Engineer: A tyrosine near the target's N-terminus sits where both chains of an antibody Fv meet it. The target is a cyanophage baseplate Pam3 plug gp18 domain-containing protein from Acetobacteraceae.

Its sequence is: MIYSIPLDALPSQETSCTLSGQACRFWVRQLATGLYIDVWVNQNAIVSGCLCRNNVDILQNPASPLPGTLMVVDQQGAQDPDYTGLGDRYLLIYTERSS

The starting Fv is: VH: EVQLVESGGGLVQPGGSLRLSCAASGFTFSNSQMNWVRQAPGKGLEWVGEIKSKGNGGTTHYAESVKGRFTISRDDSKNSLYLQMNSLKTEDTAVYYCARNNGLIRFDGGSIATFDPWGQGTTVTVSS VL: DIVMTQTPLSLSVTPGQPASISCKSSQSLLDDDGHTNLNWVLQKPGQSPQRLIYEVSNRDSGVPDRFSGSGSGTDFTLKISRVEAEDVGVYYCMQLRSPPTFGQGTKLEIK

Modelled complex:
């Protein structure tokens, strides 16, 4: 199953959702060097300060508690994201792995 | 900033018509499912209806209490949602809110709905 | 339609004390994908509704951690560990499977 996690075009935001039955929290923010993400699953930090690159899995740890991939994907090309395109050009996509 | 602003409320006689508008800003309106919710004076919240994005068919669904009398439409070029209310009854007296569905979007275009944000509301009074 | 029943309908709380609001649905809110689409909204006096908690337990941005949502199936609870004056208003649970329906609301007041 593939989900798009809703984000607004804001330079800093926090949002939460349930992915694969687990409570997830995200902090997405724009710095001078790019768009960065932190991820918590069940209140445990699993990603801290990850630079979002187009179509690159943010969940790089094979022991990740989420059974899937999490990426920011450019819908119009292959550029790395910036906050102005969030929720339209740049979508945060979770792809759930089959068991 | 993500904003929804309703307008078009007023006083109308039973059997009359009124058209409400909801102006959206700060998000991609054309990708969003939108909803109308109302609150009668001193009462709780009641869902009125929804309209899906054009990419998801643009279909509408209504609460049974308004079906056949109310029509939801959208104009994506104006970032605007509309509620056409016909054959109004005194029971339709309420504050009317628009709300964005801001939930997880499935690959097939369905969503795990949640309403955020809500507008400020516009008041409709149906009275003889 | 799924009927949502809230208890209590009114709650008067001394500041600093806990509060708990129950919401029961007439049928399970668990969907085939494992999501439970139960939301809580707060309507402060003179304001429009605003999202508080979604998908049972996810707090909206800016919602203090003294608010927590829990539950499954047909039984859900909103808890406030320490009520503050800014928490006054009417709390609604709502389900969004189809068609959306709301609980009757719980008015929270400071004693």
């Amino acid at each position: 199953m593939i989900y798009s996690i809703p984000l607004d075009a804001l330079p800093s935001q926090e949002t939460s959702c349930t992915l694969s039955g687990q409570a997830c929290r995200f902090w997405v923010r724009q710095l001078a060097t790019g768009l960065y993400i932190d991820v918590w699953v069940n209140q445990n930090a699993i990603v801290s300060g990850c630079l979002c690159r187009n179509n690159v899995d943010i969940l790089q740890n094979p022991a990740s508690p989420l059974p899937g991939t999490l990426m920011v994907v450019d819908q119009q090309g292959a550029q790395d994201p910036d906050y102005t395109g969030l929720g339209d050009r740049y979508l945060l996509i979770y792809t759930e792995r089959s068991s | 900033e993500v904003q929804l602003v309703e307008s078009g409320g007023g006083l109308v006689q039973p059997g009359g018509s009124l058209r409400l508008s909801c102006a959206a800003s700060g998000f991609t309106f054309s990708n969003s499912q939108m909803n109308w919710v109302r609150q009668a004076p001193g009462k709780g919240l009641e869902w009125v209806g929804e309209i899906k994005s054009k990419g998801n068919g643009g279909t509408t669904h209504y609460a049974e209490s308004v079906k056949g009398r109310f029509t939801i439409s959208r104009d994506d070029s104006k970032n605007s949602l509309y509620l056409q209310m016909n054959s109004l009854k005194t029971e339709d007296t309420a504050v009317y809110y628009c709300a964005r569905n801001n939930g997880l979007i499935r690959f097939d275009g369905g969503s795990i709905a949640t309403f955020d944000p809500w507008g400020q509301g516009t008041t409709v009074t149906v009275s003889s | 339609d799924i009927v949502m029943t809230q208890t209590p309908l009114s709650l008067s709380v001394t500041p600093g004390q806990p509060a708990s609001i129950s919401c029961k649905s007439s049928q399970s809110l668990l969907d085939d994908d494992g999501h439970t689409n139960l939301n809580w909204v707060l309507q402060k006096p003179g304001q429009s509704p605003q999202r508080l908690i979604y998908e049972v337990s996810n707090r909206d941005s800016g919602v203090p951690d003294r608010f927590s949502g829990s539950g499954s199936g047909t039984d859900f609870t909103l808890k406030i560990s320490r009520v503050e004056a800014e928490d006054v208003g009417v709390y609604y649970c709502m389900q969004l499977r189809s068609p959306p329906t709301f609980g009757q609301g719980t008015k929270l007041e400071i004693k």

Analyst: That is target Tyr3, numbering each chain sequentially, including the antibody's heavy chain (HC) and light chain (LC). CDR-H3 runs along that tyrosine's strand, while CDR-L2 meets target Ser16 to Thr18. All structures and binding outcomes here are computed, not measured.

Engineer: If the HC Asn31Tyr/LC Tyr54Gln variant were made, would it lose grip on the target?

Analyst: No, its predicted grip tightens, and it becomes the incumbent, the design that further changes build on. In CDR-H1, HC Asn31 only grazes target Gly87 and Asp88, whereas tyrosine lies against Asp88 and hydrogen-bonds to it. At LC framework position 54, glutamine keeps the hydrogen bond to the backbone of target Ser16 without the ring's packing. This pair alone cannot show which change helps.

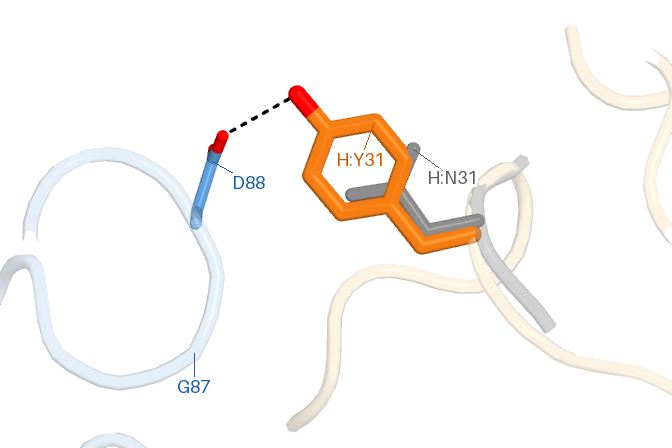
HC Asn31Tyr beside target Gly87 and Asp88, with the old side chain gray, the new one orange and target residues blue. Dashes in these pictures mark polar contacts in a single prediction; the discussion ignores those that don't recur across predictions.

Engineer: Suppose LC Gln54Tyr were present. Would this become a poorer binder?

Analyst: Yes, a far poorer one in the prediction. Glutamine bonds to the backbone of target Ser16, but restoring tyrosine leaves no reliable pose. The slimmer amide seems to suit this strand better, although tyrosine does make that bond in the starting design.

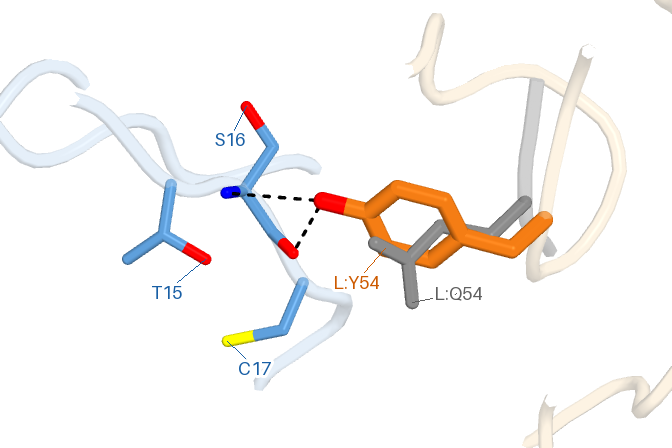
LC Gln54Tyr near target Thr15, Ser16 and Cys17.

Engineer: Would the antibody bind better or worse after LC Asp33Leu/LC Asn58Phe?

Analyst: Much worse, as modelled. In CDR-L1, Asp33 skims target Met1 and Tyr3, and leucine settles against Met1. In CDR-L2, phenylalanine rests on target Thr18 and Ala23, giving up asparagine's hydrogen bond to Thr18 and its contact with Ser16 and Cys17. HC Phe107 gains contact with target Tyr3 and Ser4, while HC Arg106 leaves target Met1. The new packing may not repay the lost polar bond.

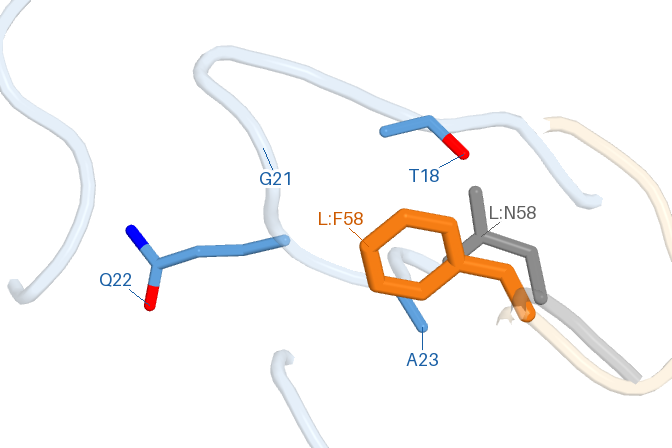
LC Asn58Phe with target Thr18 and Ala23, the old binder superimposed on the new pose.

Engineer: I'd like your opinion on whether HC Gly103Gln pushes affinity up or down.

Analyst: Sharply down, by prediction. This CDR-H3 glycine just brushes target Ser4 and Pro6, and with glutamine the antibody cannot be placed with confidence. The loop may need glycine's small size or its backbone freedom.

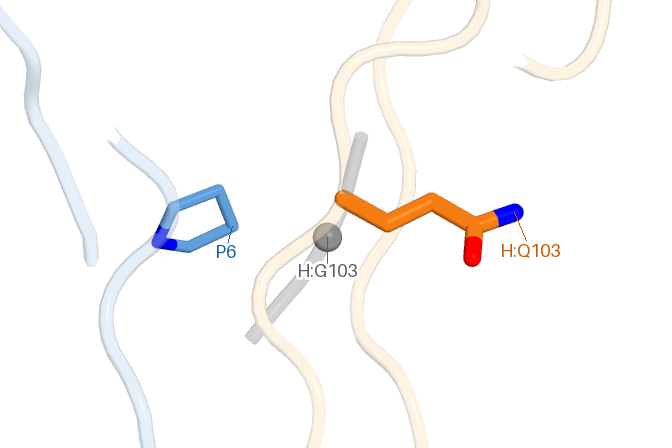
HC Gly103Gln beside target Pro6.

Engineer: Categorise HC Tyr31Glu/LC Asn58Gln: affinity-enhancing, affinity-reducing or affinity-neutral.

Analyst: Affinity-reducing, as computed. At HC 31, tyrosine's bond and packing with target Asp88 give way to a nearby negative charge, which probably repels it. The longer LC Gln58 touches target Cys17 and Ala23 but misses the bond to Thr18. LC His35 also loses its bond to target Tyr3. Either change could be responsible.

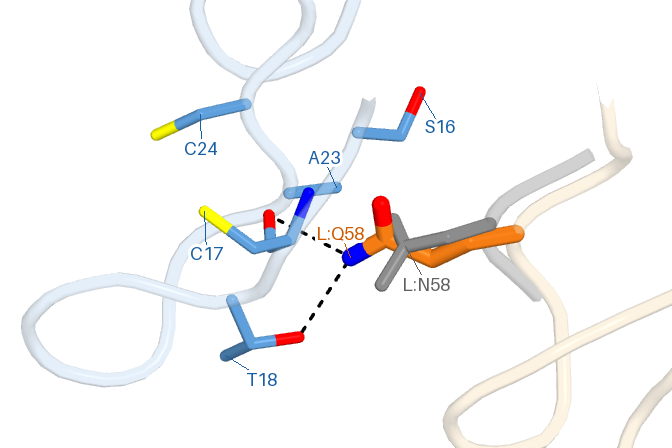
LC Asn58Gln among target Ser16, Cys17, Thr18 and Ala23.

Engineer: Is LC Asp33Phe/LC His35Leu an improvement over the incumbent?

Analyst: No, it is predicted to be a large step backward. In the incumbent's CDR-L1, Asp33 lies at the fringe of target Met1 and Tyr3, and His35 hydrogen-bonds to Tyr3. Leucine's side chain cannot supply that bond, but without a dependable pose for the pair, the cause stays uncertain.

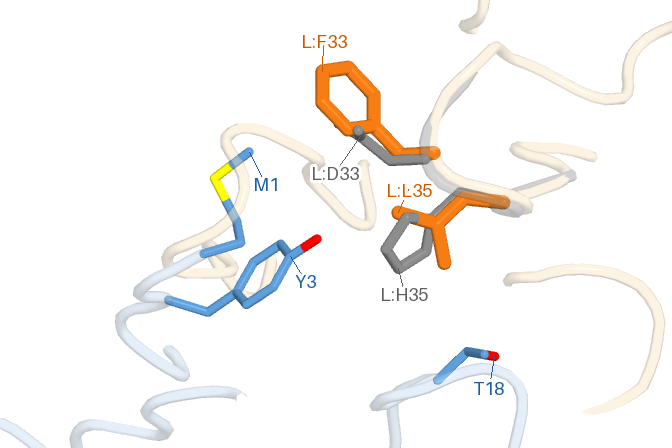
LC Asp33Phe/LC His35Leu overlaid on the earlier pose, with target Met1, Tyr3 and Thr18.

Engineer: Would an HC Asn102Thr variant lose grip?

Analyst: No, its expected grip stays about the same, and the incumbent stands. This CDR-H3 asparagine rests on target Pro6, which threonine hardly reaches, so that contact probably contributes little.

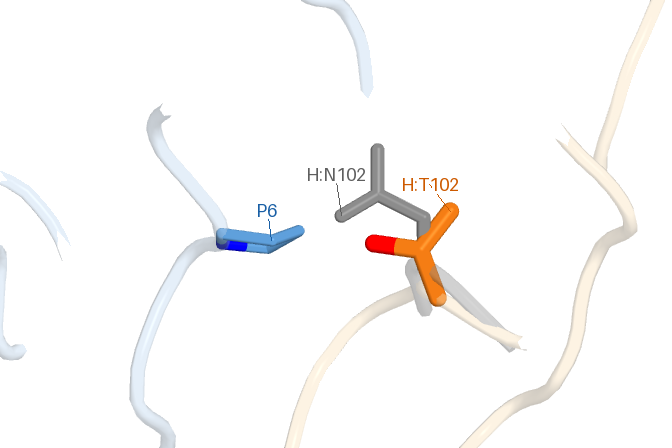
HC Asn102Thr next to target Pro6.

Engineer: Suppose HC Arg106Glu were present. Would the binder be poorer?

Analyst: Yes, much poorer, according to the prediction. This CDR-H3 arginine lies against target Met1 and Tyr3, and glutamate yields no trustworthy complex. Arginine's long chain and flat guanidinium group suit an aromatic neighbour, so both shape and charge could matter.

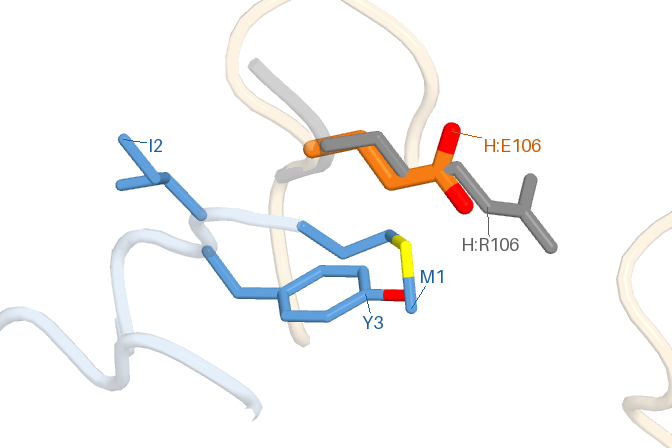
HC Arg106Glu with target Met1, Ile2 and Tyr3.

Engineer: Would it bind better or worse after LC Ser61Tyr?

Analyst: Neither, predicted binding is similar, so serine stays. Both side chains at this CDR-L2 position touch target Glu14, suggesting room for a ring but little reward. HC Arg106 loses contact with target Met1 at no evident net cost.

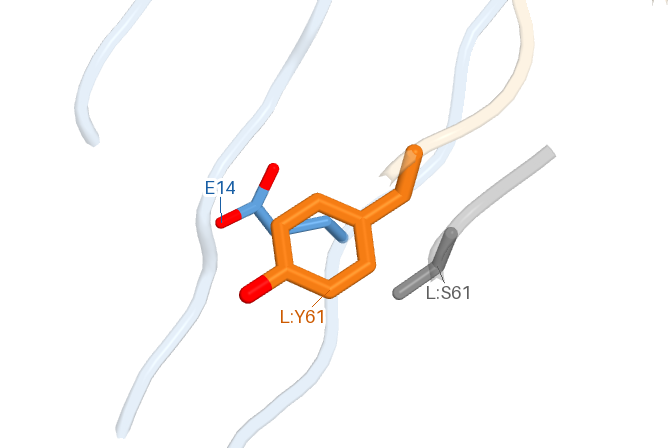
LC Ser61Tyr beside target Glu14.

Engineer: Does HC Leu104Ile/LC Glu55Arg push affinity up or down?

Analyst: Far down in the model, and the pose changes. In CDR-H3, Leu104 nestles among target Tyr3, Ile5, Cys17 and Leu19, whereas isoleucine meets Ile2 and Tyr3. In CDR-L2, Glu55 bonds to the backbone of target Thr18, whereas arginine forms a salt bridge with target Asp8. That bridge apparently cannot replace the original fit, though neither change can be blamed alone.

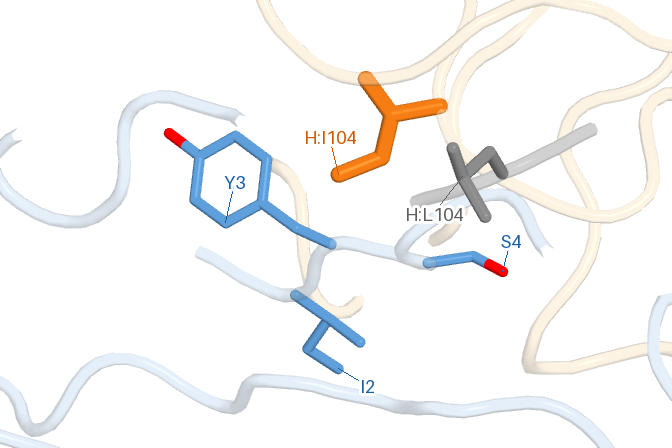
HC Leu104Ile with target Ile2, Tyr3 and Ser4, the old binder superimposed on the new pose.

Engineer: How would you categorise HC Gly103Ala/HC Leu104Phe?

Analyst: Strongly affinity-reducing, by prediction. The glycine sits lightly by target Ser4 and Pro6, and the leucine occupies the patch around target Ile5 and Leu19. Enlarging both may crowd the loop, but there is no credible pose to confirm it.

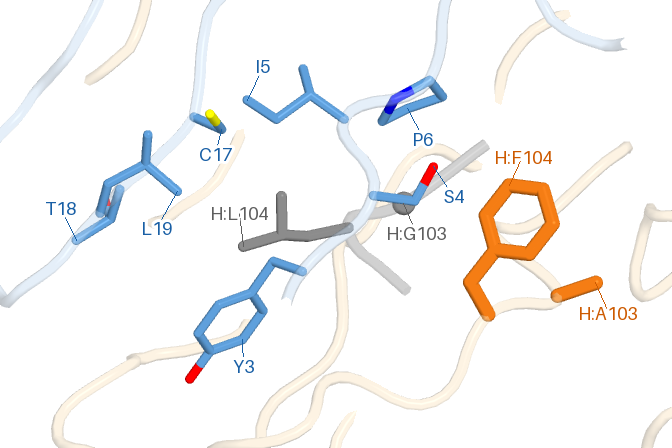
HC Gly103Ala/HC Leu104Phe overlaid on the earlier pose, with target Tyr3, Ile5, Pro6, Cys17 and Leu19.

Engineer: Does LC Ser61Asn improve on the incumbent?

Analyst: No, it is computed to be on par and is not kept. Asparagine touches target Glu14 just as serine and tyrosine do, so this position looks tolerant.

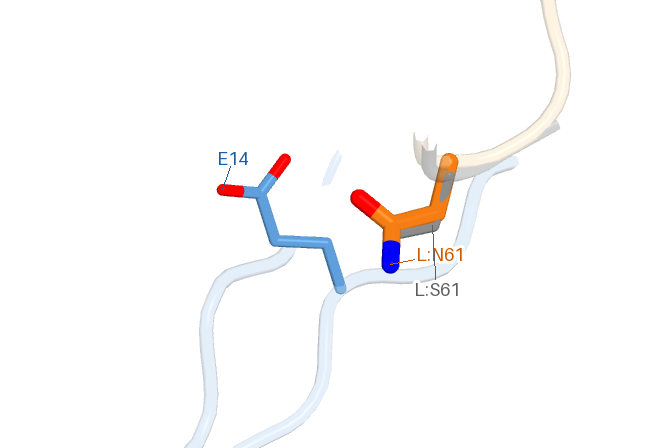
LC Ser61Asn beside target Glu14.

Engineer: If HC Phe107Tyr/LC His35Gln were made, would it lose grip?

Analyst: Yes, its modelled grip loosens greatly. In CDR-H3, Phe107 pairs backbone to backbone with target Ile2 and leans on it, while LC His35 bonds to target Tyr3. The variant has no convincing placement. An added hydroxyl may suit that nonpolar spot badly, or glutamine may miss histidine's bonding geometry.

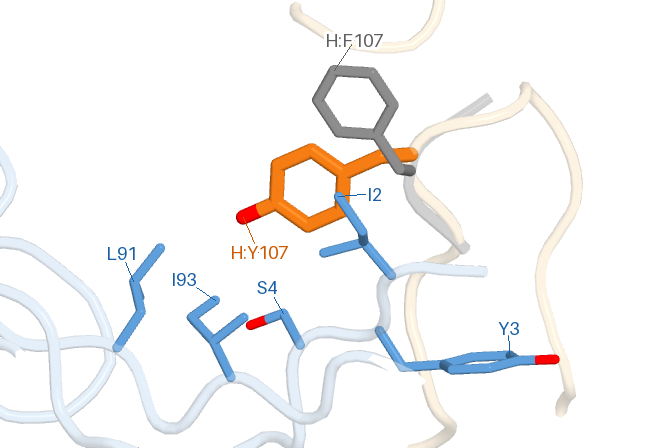
HC Phe107Tyr among target Ile2, Tyr3, Ser4, Leu91 and Ile93.

Engineer: Suppose HC Tyr31Asn were present. Would that make a poorer binder?

Analyst: No, a better one is predicted, and it becomes the incumbent, retaining LC Gln54. Asparagine gives up tyrosine's packing on target Asp88 but still bonds to it, and adds a hydrogen bond to the backbone of target Gly87. A compact amide seems to fit this loop well. The same asparagine only grazes it in the starting design, so those bonds appear to depend on the rest of the interface.

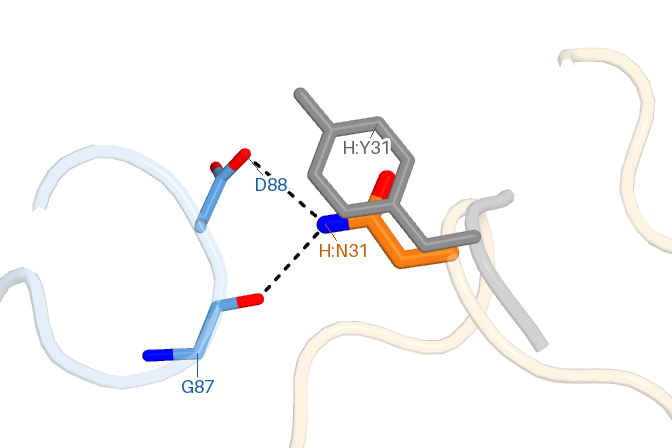
HC Tyr31Asn with target Gly87 and Asp88.

Engineer: Would binding be better or worse after HC Gln33Trp?

Analyst: Better, as computed, and this variant takes over as incumbent. Neither glutamine nor tryptophan at this CDR-H1 position keeps steady contact with the target, so the contacts do not explain the gain.

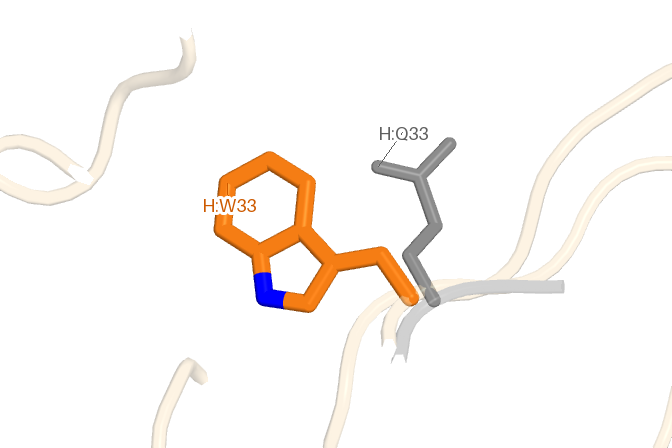
HC Gln33Trp, with no target residue near enough to draw.

Engineer: In your opinion, does HC Arg106Thr push affinity up or down?

Analyst: Predicted affinity goes steeply down. Arginine's packing on target Met1 and Tyr3 gives way to an uncertain pose. Since neutral threonine fares badly, as glutamate does, losing arginine's reach or positive charge is a likelier cause than repulsion alone.

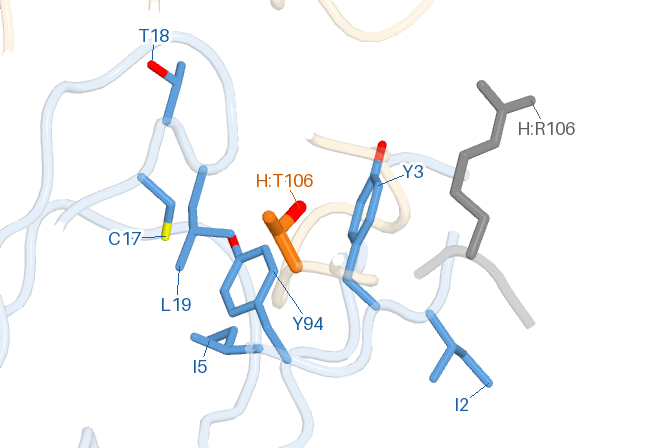
HC Arg106Thr overlaid on the earlier pose, with target residues including Ile2, Tyr3 and Ile5.

Engineer: Categorise HC Gly103Gln/HC Phe107Leu: enhancing, reducing or neutral.

Analyst: Heavily affinity-reducing in the prediction. The glycine skirts target Ser4 and Pro6, while the phenylalanine bonds to the backbone of target Ile2 and covers Ile2 and Ile93. No reliable pose emerges for their replacements. HC Gly103Gln is already damaging alone, so this says little about the leucine.

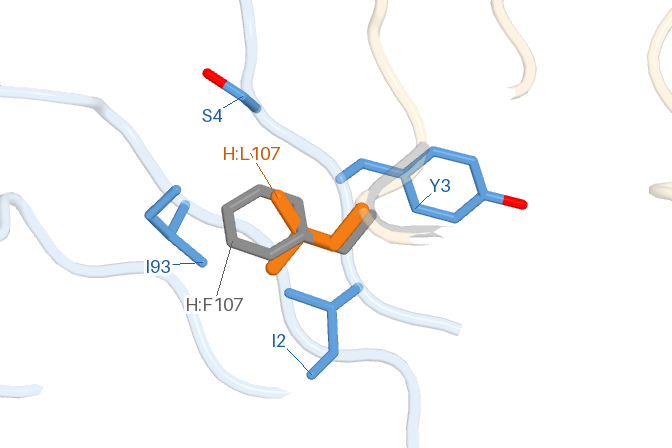
HC Phe107Leu near target Ile2, Tyr3, Ser4 and Ile93.

Engineer: Is HC Gly103His an improvement over the incumbent?

Analyst: No, it is expected to be a major step backward. Glycine's faint contact with target Ser4 and Pro6 again gives way to an unresolved complex. As with glutamine, the loop may lack the room or backbone geometry for a side chain.

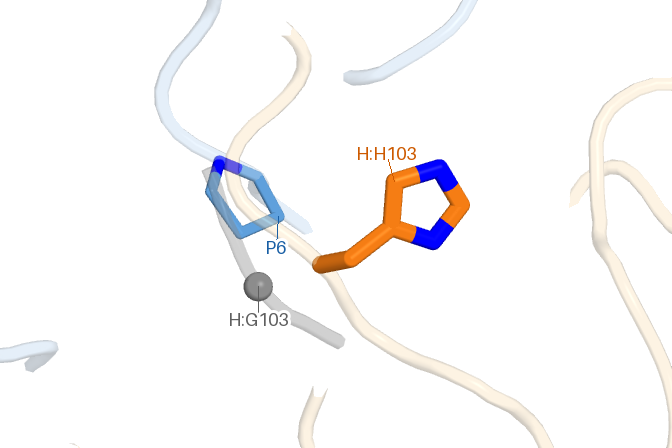
HC Gly103His beside target Pro6.

Engineer: Which design ranks best overall?

Analyst: The one carrying HC Gln33Trp/LC Tyr54Gln, with HC Asn31 as at the start. It is predicted to bind far better than the starting Fv, with a confidently modelled interface.

Its sequence is: VH: EVQLVESGGGLVQPGGSLRLSCAASGFTFSNSWMNWVRQAPGKGLEWVGEIKSKGNGGTTHYAESVKGRFTISRDDSKNSLYLQMNSLKTEDTAVYYCARNNGLIRFDGGSIATFDPWGQGTTVTVSS VL: DIVMTQTPLSLSVTPGQPASISCKSSQSLLDDDGHTNLNWVLQKPGQSPQRLIQEVSNRDSGVPDRFSGSGSGTDFTLKISRVEAEDVGVYYCMQLRSPPTFGQGTKLEIK

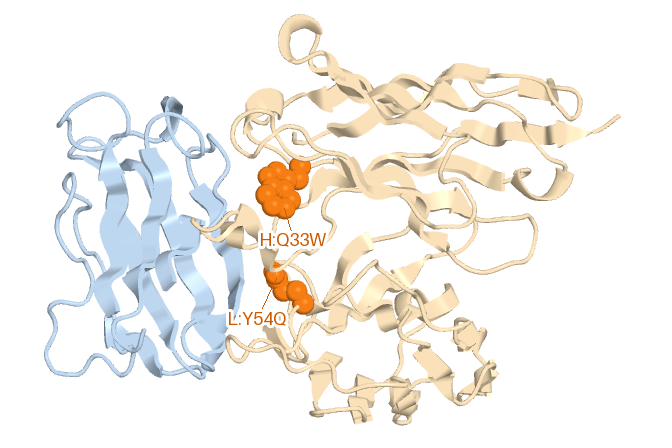
The whole final complex, with the target pale blue, the binder pale orange and the side chains changed by HC Gln33Trp/LC Tyr54Gln as orange spheres.

Engineer: What does this target want from a binder?

Analyst: The predictions favor a CDR-H3 that pairs with the target's first strand, through backbone bonds from HC Ile105 to target Ser4 and HC Phe107 to target Ile2. Around that pairing, they favor glycine at HC 103, leucine at HC 104 for the hydrophobic patch, a long arginine at HC 106 over target Met1 and Tyr3, and phenylalanine at HC 107 against target Ile2 and Ile93. The evidence for HC 104 and 107 comes only from paired changes.

Polar partners surround this core. HC Asn31 bonds to target Gly87 and Asp88, HC Arg100 forms a salt bridge with target Asp8, and LC His35 bonds to target Tyr3. LC Gln54, Glu55 and Asn58 bond along target Ser16 to Thr18. HC Trp33 is favored for no visible reason, while HC 102 and LC 61 tolerate the substitutions tried.

The predictions disfavor adding a side chain at HC 103, shortening HC Arg106 and returning to tyrosine at LC 54. Paired changes also caution against placing an acid beside target Asp88, or trading the light chain's hydrogen bonds for hydrophobic bulk.